The starting design is an 82-residue minibinder that lays its second helix against a topoisomerase C-terminal repeat-containing protein from Bacilli, possibly a single domain of that protein. All structures and binding changes described here are computed, not measured.

Target sequence: MGSCPLCGQAVVDRKKFYGCQGYQTGCKFTLPKTLLGKKLSSAVVKKLLSGKESGLLKGFVSKKGKRFDARLRLENGSIAFTFPEGAAKREKT

Starting design: PKLYRIEAEAKEPDKVLEIFRDYREEDPDVRRVSRDGNIVYLWIYAESEEEAIYMMMVELQQYIEYLNFKNDITFRVIEVPQ

This is the structural model for those sequences.
Amino acid sequence: MGSCPLCGQAVVDRKKFYGCQGYQTGCKFTLPKTLLGKKLSSAVVKKLLSGKESGLLKGFVSKKGKRFDARLRLENGSIAFTFPEGAAKREKT
Amino acid sequence: PKLYRIEAEAKEPDKVLEIFRDYREEDPDVRRVSRDGNIVYLWIYAESEEEAIYMMMVELQQYIEYLNFKNDITFRVIEVPQ
């Protein structure tokens, strides 16, 4: 899939997740195969691992049940969302 | 599958507890959640220690606010005898 952004070792496709091969040396980097109700394509995952932001992905469902669209990126080894203009839903909806 | 207890020591344990309770409601393999001070506990069935911790990490990534406190949590995993 690509290189781990935390330790540089290979990120591999596992049965239930994408996981870094560096587990034995303490790395806990992983990515979901499904995020907020959307299956992440291998193309999206590879784009994230290359350090790039995804295209706009539609149809996420938040834990509160709200539907929203967002681009994905990695920030310090974790998934972060970039929301379209006027769609920030943190503390202000 | 074996039962594992994940121990999350956190600066903001209330936020971790809320996530773990929601995870328990969504996944039948998550059997119990509790808190003791700054440590939040999750009991989960999994095939291995690696699977247990990684599945829990994947679940945390389902929460938009997780980025705000992910660096404040230390995890331990213990296999619980059956």

Helix 2 of the binder runs from the target's Y23 and K28, past F17, T30 and P32, to the loop bearing T34 to L36. Binder glutamates pair with the target's R14, K16 and K63. The loop and third helix that follow reach the target's strand residues F68, S78, A80 and F81. Each candidate is made from the running best, initially this design, and compared with it. Substitutions are always in the binder.

The first candidate changes Q to V at position 62 and I to L at position 64. Q62 hydrogen-bonds to the target backbone at T34 and L36 and rests against L35 and K63, while I64 sits on the target's F68 and F81. The pair is predicted to bind far worse, and no reliable binding pose emerges. Valine cannot make side-chain hydrogen bonds, a plausible cause, though the leucine may share the blame.

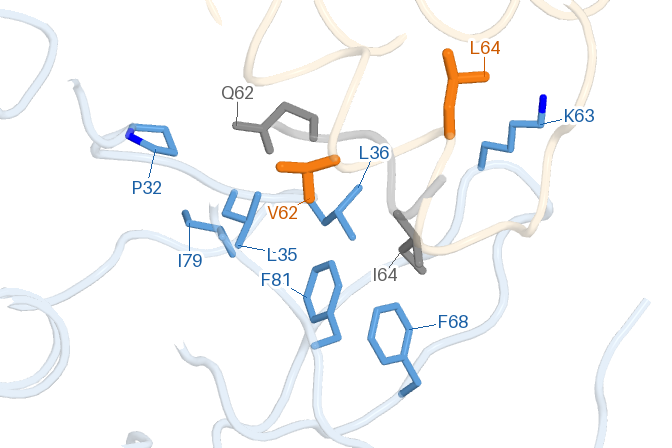
Q to V at position 62 and I to L at position 64 near the target's L35, L36, K63, F68 and F81, with old side chains gray, new ones orange and target residues blue. The close-ups each come from a single predicted structure, whose polar contacts are dashed; the discussion ignores those that don't recur across predictions.

Next comes M to L at position 55, where the methionine lies against the target's K16. Predicted affinity falls sharply, and the model cannot place the binder with confidence. The contacts do not explain so large a response to a conservative substitution in this sequence.

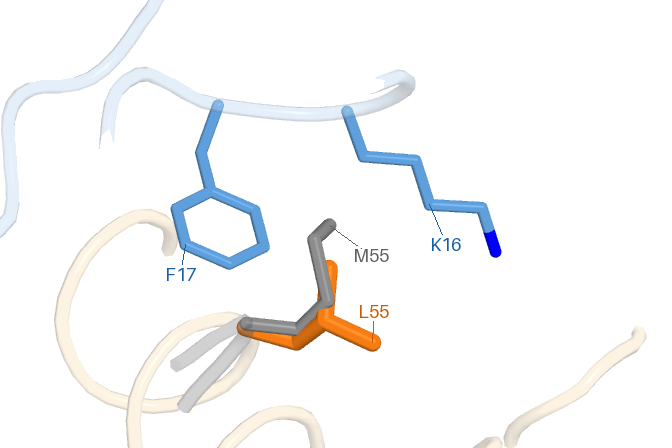
M to L at position 55, beside the target's K16 and F17.

One candidate combines I to W at position 53, Y to H at 54, V to S at 58 and K to I at 70. On the target, I53 touches Y23 and K28; Y54 touches F17, Y23, K28 and T30 and hydrogen-bonds to the C27 backbone; V58 covers F17 and P32; and K70 meets S78 and the N76 backbone. The set is predicted to improve binding and becomes the running best.

W53 keeps the isoleucine's partners and adds a hydrogen bond to the target's K28 backbone. H54 lies on F17 and hydrogen-bonds to T30, S58 retains P32, and I70 has no lasting contact. The binder's M57 and Q61 now pack against the target's T30 and P32, respectively, although E51 loses its salt bridge to K16. Smaller residues at 54 and 58 may let the helix settle closer, but no substitution can be credited individually.

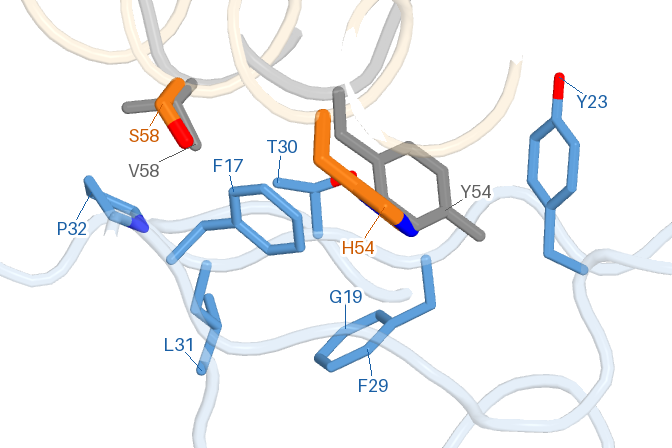
Y to H at position 54 and V to S at position 58, with the target's F17, Y23, T30 and P32.

W to I at position 53 is then paired with Q to E at position 62. The tryptophan contacts the target's Y23 and K28, and the glutamine bonds to its T34 and L36 backbone. This is predicted to be very harmful, leaving no dependable pose. Glutamate has glutamine's shape but cannot donate a hydrogen bond, which may matter here, as may the loss of the indole.

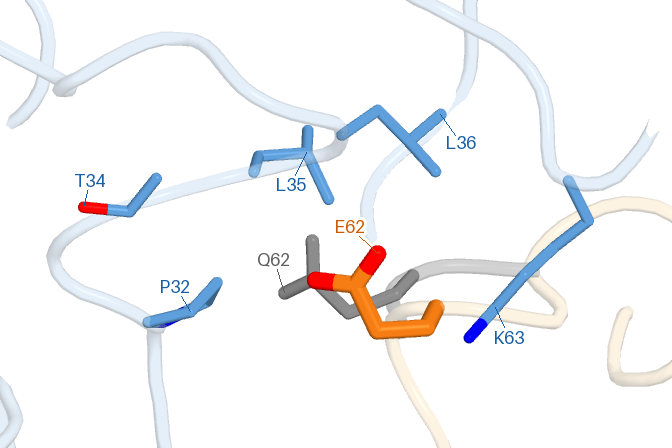
Q to E at position 62, near the target's T34, L35, L36 and K63.

In helix 3, L to K at position 67 replaces a leucine resting on the target's A80. The candidate is predicted to bind better and is kept. K67 only grazes the target's E75 and S78 to A80, while the binder's W53 and H54 find new backbone partners in the target's C27 and C20. A positive charge near E75 may suit this edge, though such light contact is thin evidence.

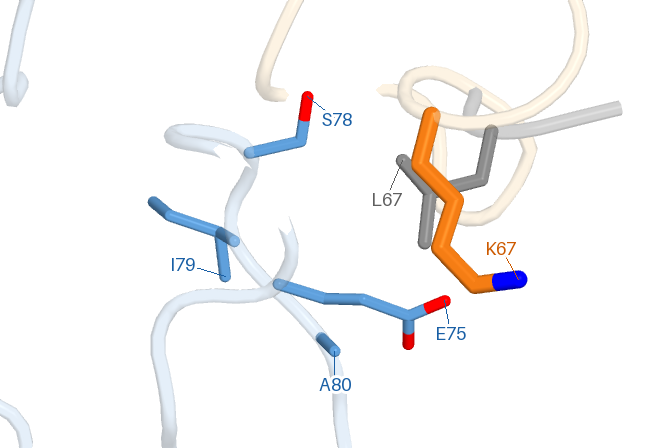
L to K at position 67, alongside the target's E75, S78, I79 and A80.

The next candidate carries E to S at position 12 and N to R at position 71. E12 has no regular partner on the target, and N71 just brushes its K28. Predicted affinity rises, and both substitutions are carried forward. Neither new residue holds a contact. Elsewhere, the binder's D29 pairs with the target's K16, E49 hydrogen-bonds to Y23 and E51 meets F17, while E50 loses its salt bridge to R14. Any benefit seems indirect.

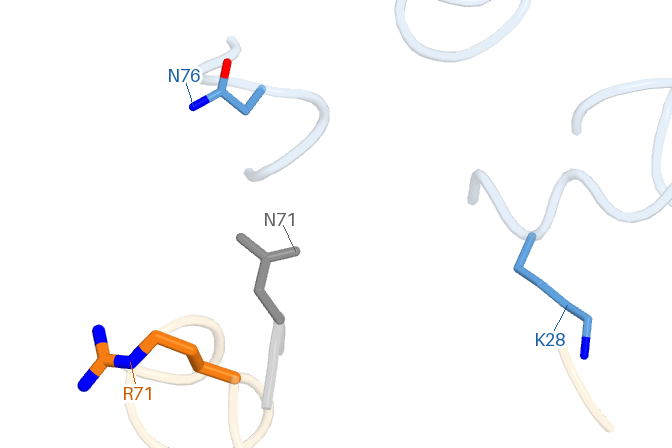
N to R at position 71, near the target's K28 and N76.

D to N at position 29 alters the aspartate paired with the target's K16. It is predicted to impair binding. N29 makes no lasting contact, and the binder's Q61 and Y66 both lose their hold on the target's I79. Neutralizing the charge probably costs the attraction to the lysine.

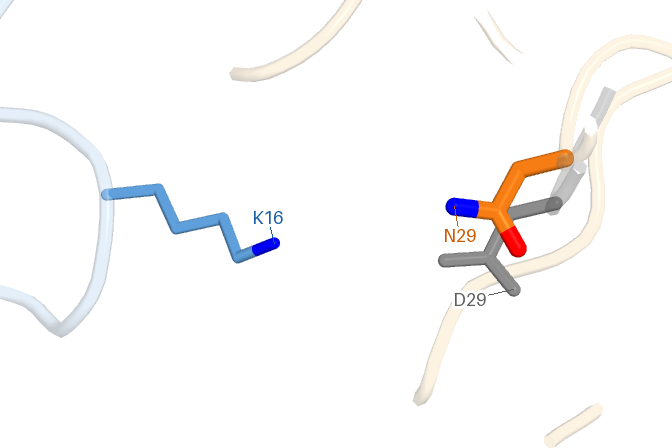
D to N at position 29, opposite the target's K16.

I to P at position 64 changes the loop residue that now nestles among the target's L36, F68 and F81. The result is predicted to bind much worse. Proline stays out of this hydrophobic patch, and the binder's Y66 loses its hydrogen bond to the target's I79 backbone. The short ring probably cannot reach as isoleucine does, and may also distort the loop.

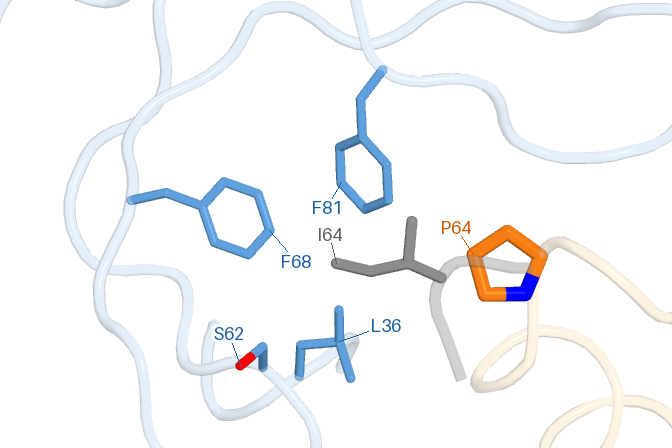
I to P at position 64, with the target's L36, F68 and F81.

Y to L at position 23 concerns the binder's own Y23, a helix 1 residue without a stable target contact. Predicted affinity falls. The leucine has no such contact either; the binder's D29 parts from the target's K16 while E50 regains R14. The tyrosine may support the binder's fold, but the interface offers no direct explanation.

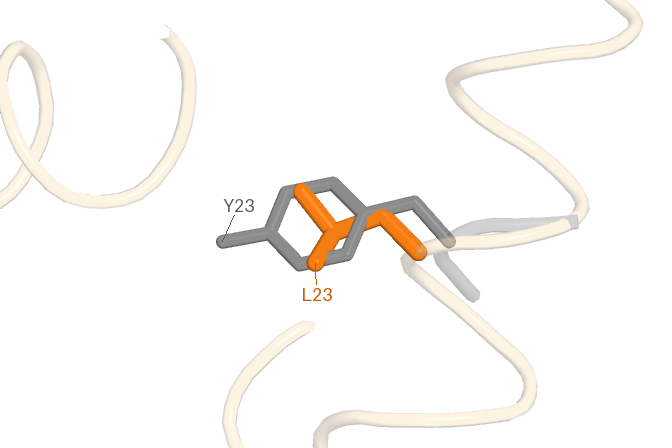
Y to L at binder position 23, with no target residue close enough to be drawn.

Another candidate has Q to R at position 61. The glutamine hydrogen-bonds to the target's T30 backbone and lies against P32 and I79. This substitution is predicted to be harmful. Arginine keeps the backbone bond and P32 and adds a bond to the T30 side chain, but it leaves I79, and the binder's H54 loses T30. The longer side chain may compete with its neighbor.

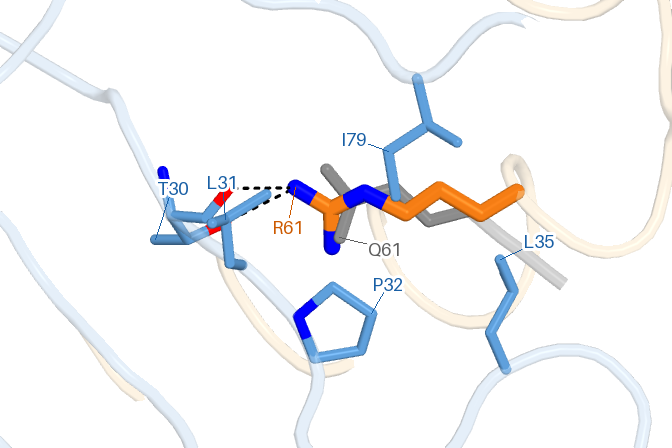
Q to R at position 61, among the target's T30, P32 and I79.

Q to H at position 61 puts a ring in place of the same glutamine, with its T30, P32 and I79 contacts. The candidate is predicted to bind worse. Histidine retains these partners, although the binder's Y66 no longer packs against the target's I79. The contacts explain little, but both results suggest a site with limited room for anything bulkier than glutamine.

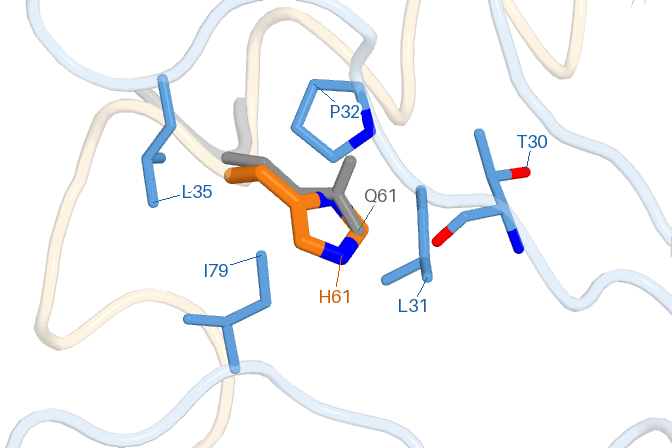
Q to H at position 61, among the target's T30, P32 and I79.

Near the start of helix 2, E to L at position 49 replaces a glutamate that touches and hydrogen-bonds to the target's Y23. Predicted affinity falls steeply. Leucine keeps the packing without the bond, and at the far end of the interface the binder's I64 slips off the target's L36 and F81. The polar contact may help align the whole helix.

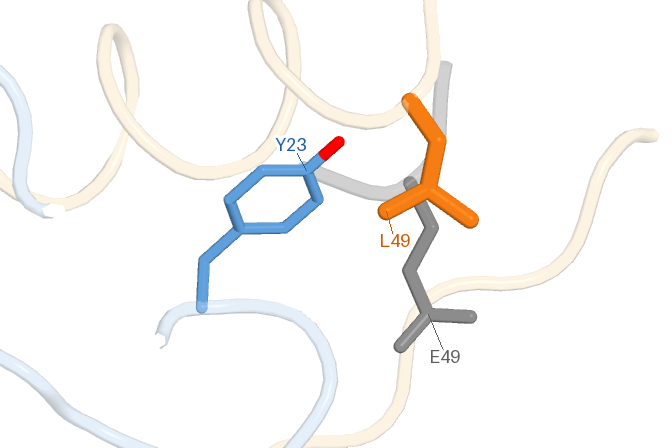
E to L at position 49, against the target's Y23.

M to L at position 55 returns in the current running best, where the methionine only skims the target's K16 and F17. Here it is predicted to be helpful, and it is retained. L55 packs against the target's K16, the binder's H54 gains G19, and Q62 rests on K63. Since the same substitution was predicted to be very harmful in the starting design, its effect apparently depends on context, perhaps the remodelled neighbors at 54 and 58.

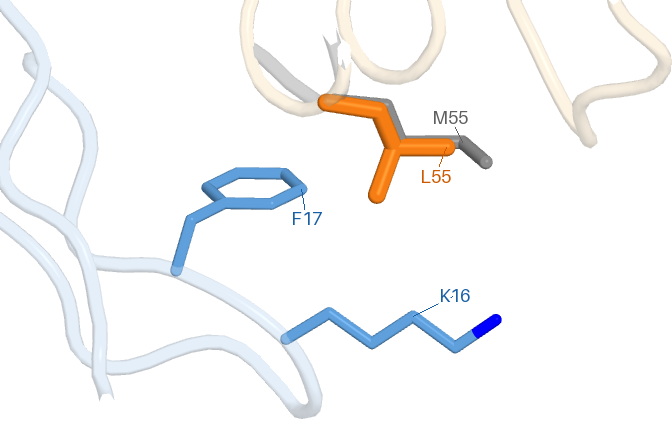
M to L at position 55 in the later background, beside the target's K16 and F17.

Y to L at position 23 is also repeated, with the binder's tyrosine still off the interface. It is predicted to impair binding severely. The leucine again finds no partner, and the binder's Y66 stops packing against the target's I79. An indirect structural role for the tyrosine would fit both results.

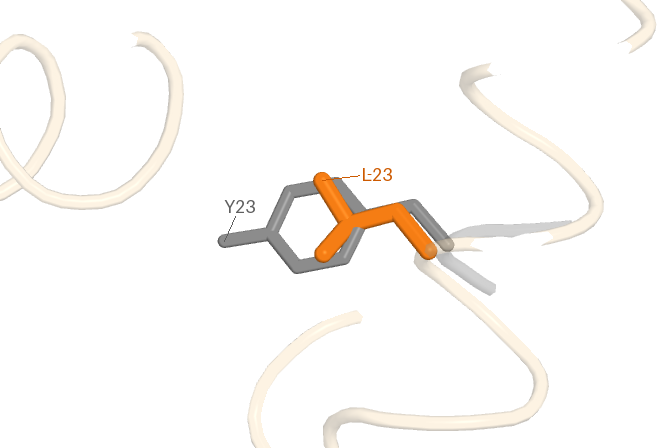
Y to L at binder position 23 in the later background, with no target residue near enough to show.

E to A at position 59 comes together with I to P at position 64. E59 forms a salt bridge with the target's K63, and I64 fills the L36, F68 and F81 patch. The combination is predicted to bind worse. Neither replacement maintains a target contact. Proline alone was already predicted to be harmful, so the value of the salt bridge remains unclear.

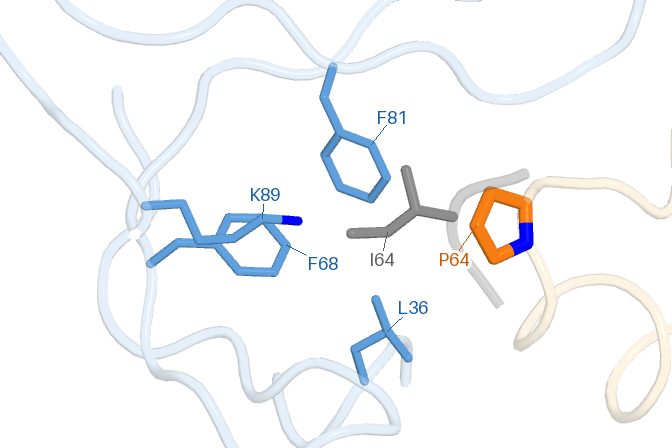
I to P at position 64, near the target's L36, F68, F81 and K89.

W to F at position 53 is joined by Q to N at position 62. The old residues bond to the target backbone, W53 at K28 and Q62 at T34 and L36. Predicted affinity falls a long way. F53 still lies on the target's Y23 and K28 but has no hydrogen-bond donor in its ring. N62 holds L36 while losing T34, L35 and K63, probably because it is shorter. Either loss could be responsible.

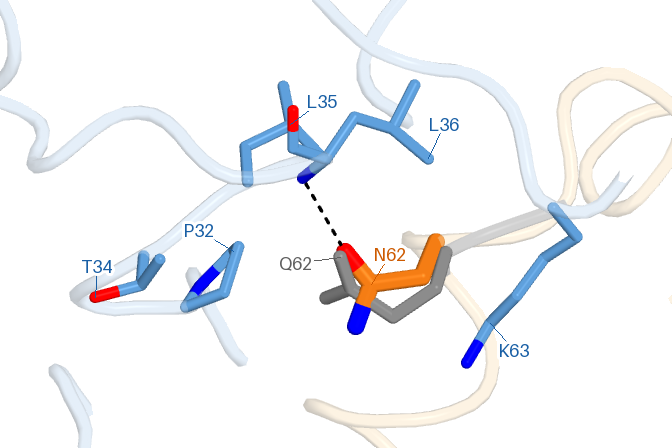
Q to N at position 62, near the target's T34, L35, L36 and K63.

A broader candidate makes E to V at position 49, E to K at 50, Q to M at 61 and Y to W at 63. Both glutamates touch the target's Y23, with E49 hydrogen-bonded to it; Q61 meets the T30 backbone and I79; and Y63 lies on K63. The set is predicted to bind far worse. V49 hardly reaches the target's Y23, K50 brings a positive charge near R14, and M61 packs against T30 and P32 without a hydrogen bond. W63 keeps K63. Lost bonds and charge repulsion are plausible causes that cannot be separated.

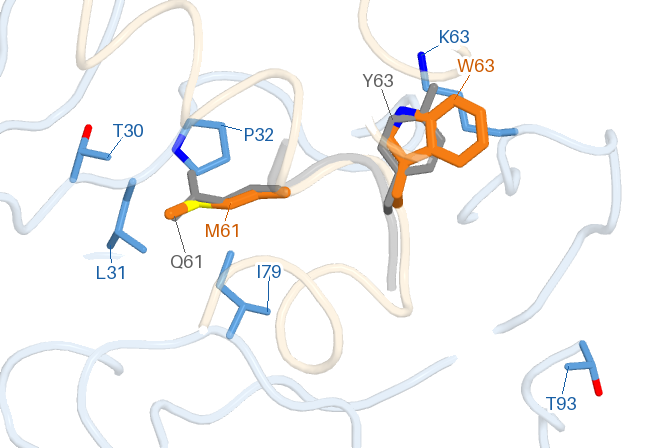
Q to M at position 61 and Y to W at position 63, with the target's T30, P32, K63 and I79.

The best design overall is the one that gains L55 on top of S12, W53, H54, S58, K67, I70 and R71. It is predicted to bind far better than the starting design, with a confidently modelled interface.

Final design: PKLYRIEAEAKSPDKVLEIFRDYREEDPDVRRVSRDGNIVYLWIYAESEEEAWHLMMSELQQYIEYKNFIRDITFRVIEVPQ

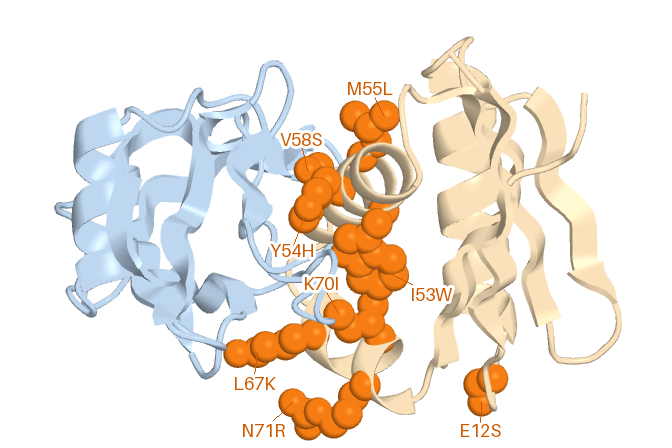
The whole final complex, with the target pale blue, the binder pale orange and side chains that differ from the start as orange spheres.

The predictions favor a helix that combines packing with well-placed hydrogen bonds. Binder position 49 prefers glutamate for the target's Y23, and position 61 prefers glutamine for the T30 backbone. W53 and Q62 also bond to target backbone and look worth keeping, though neither was changed alone. H54 and S58 fit the F17, T30 and P32 surface as part of a group, and leucine at 55 is favored only in the later background. Beyond the helix, the hydrophobic I64 fills the target's L36, F68 and F81 patch, and Y66 lies along S78 and I79.

Around the rim, the modelled interface pairs the binder's E26 and E59 with the target's K63, and its K67 with E75. Aspartate is preferred to asparagine at 29, although its salt bridge to K16 does not persist in the final model. The predictions argue against proline at 64, leucine at 49, arginine or histidine at 61 and, less certainly, a positive charge facing the target's R14. They also favor keeping the binder's own Y23, even though it makes no lasting contact with the target.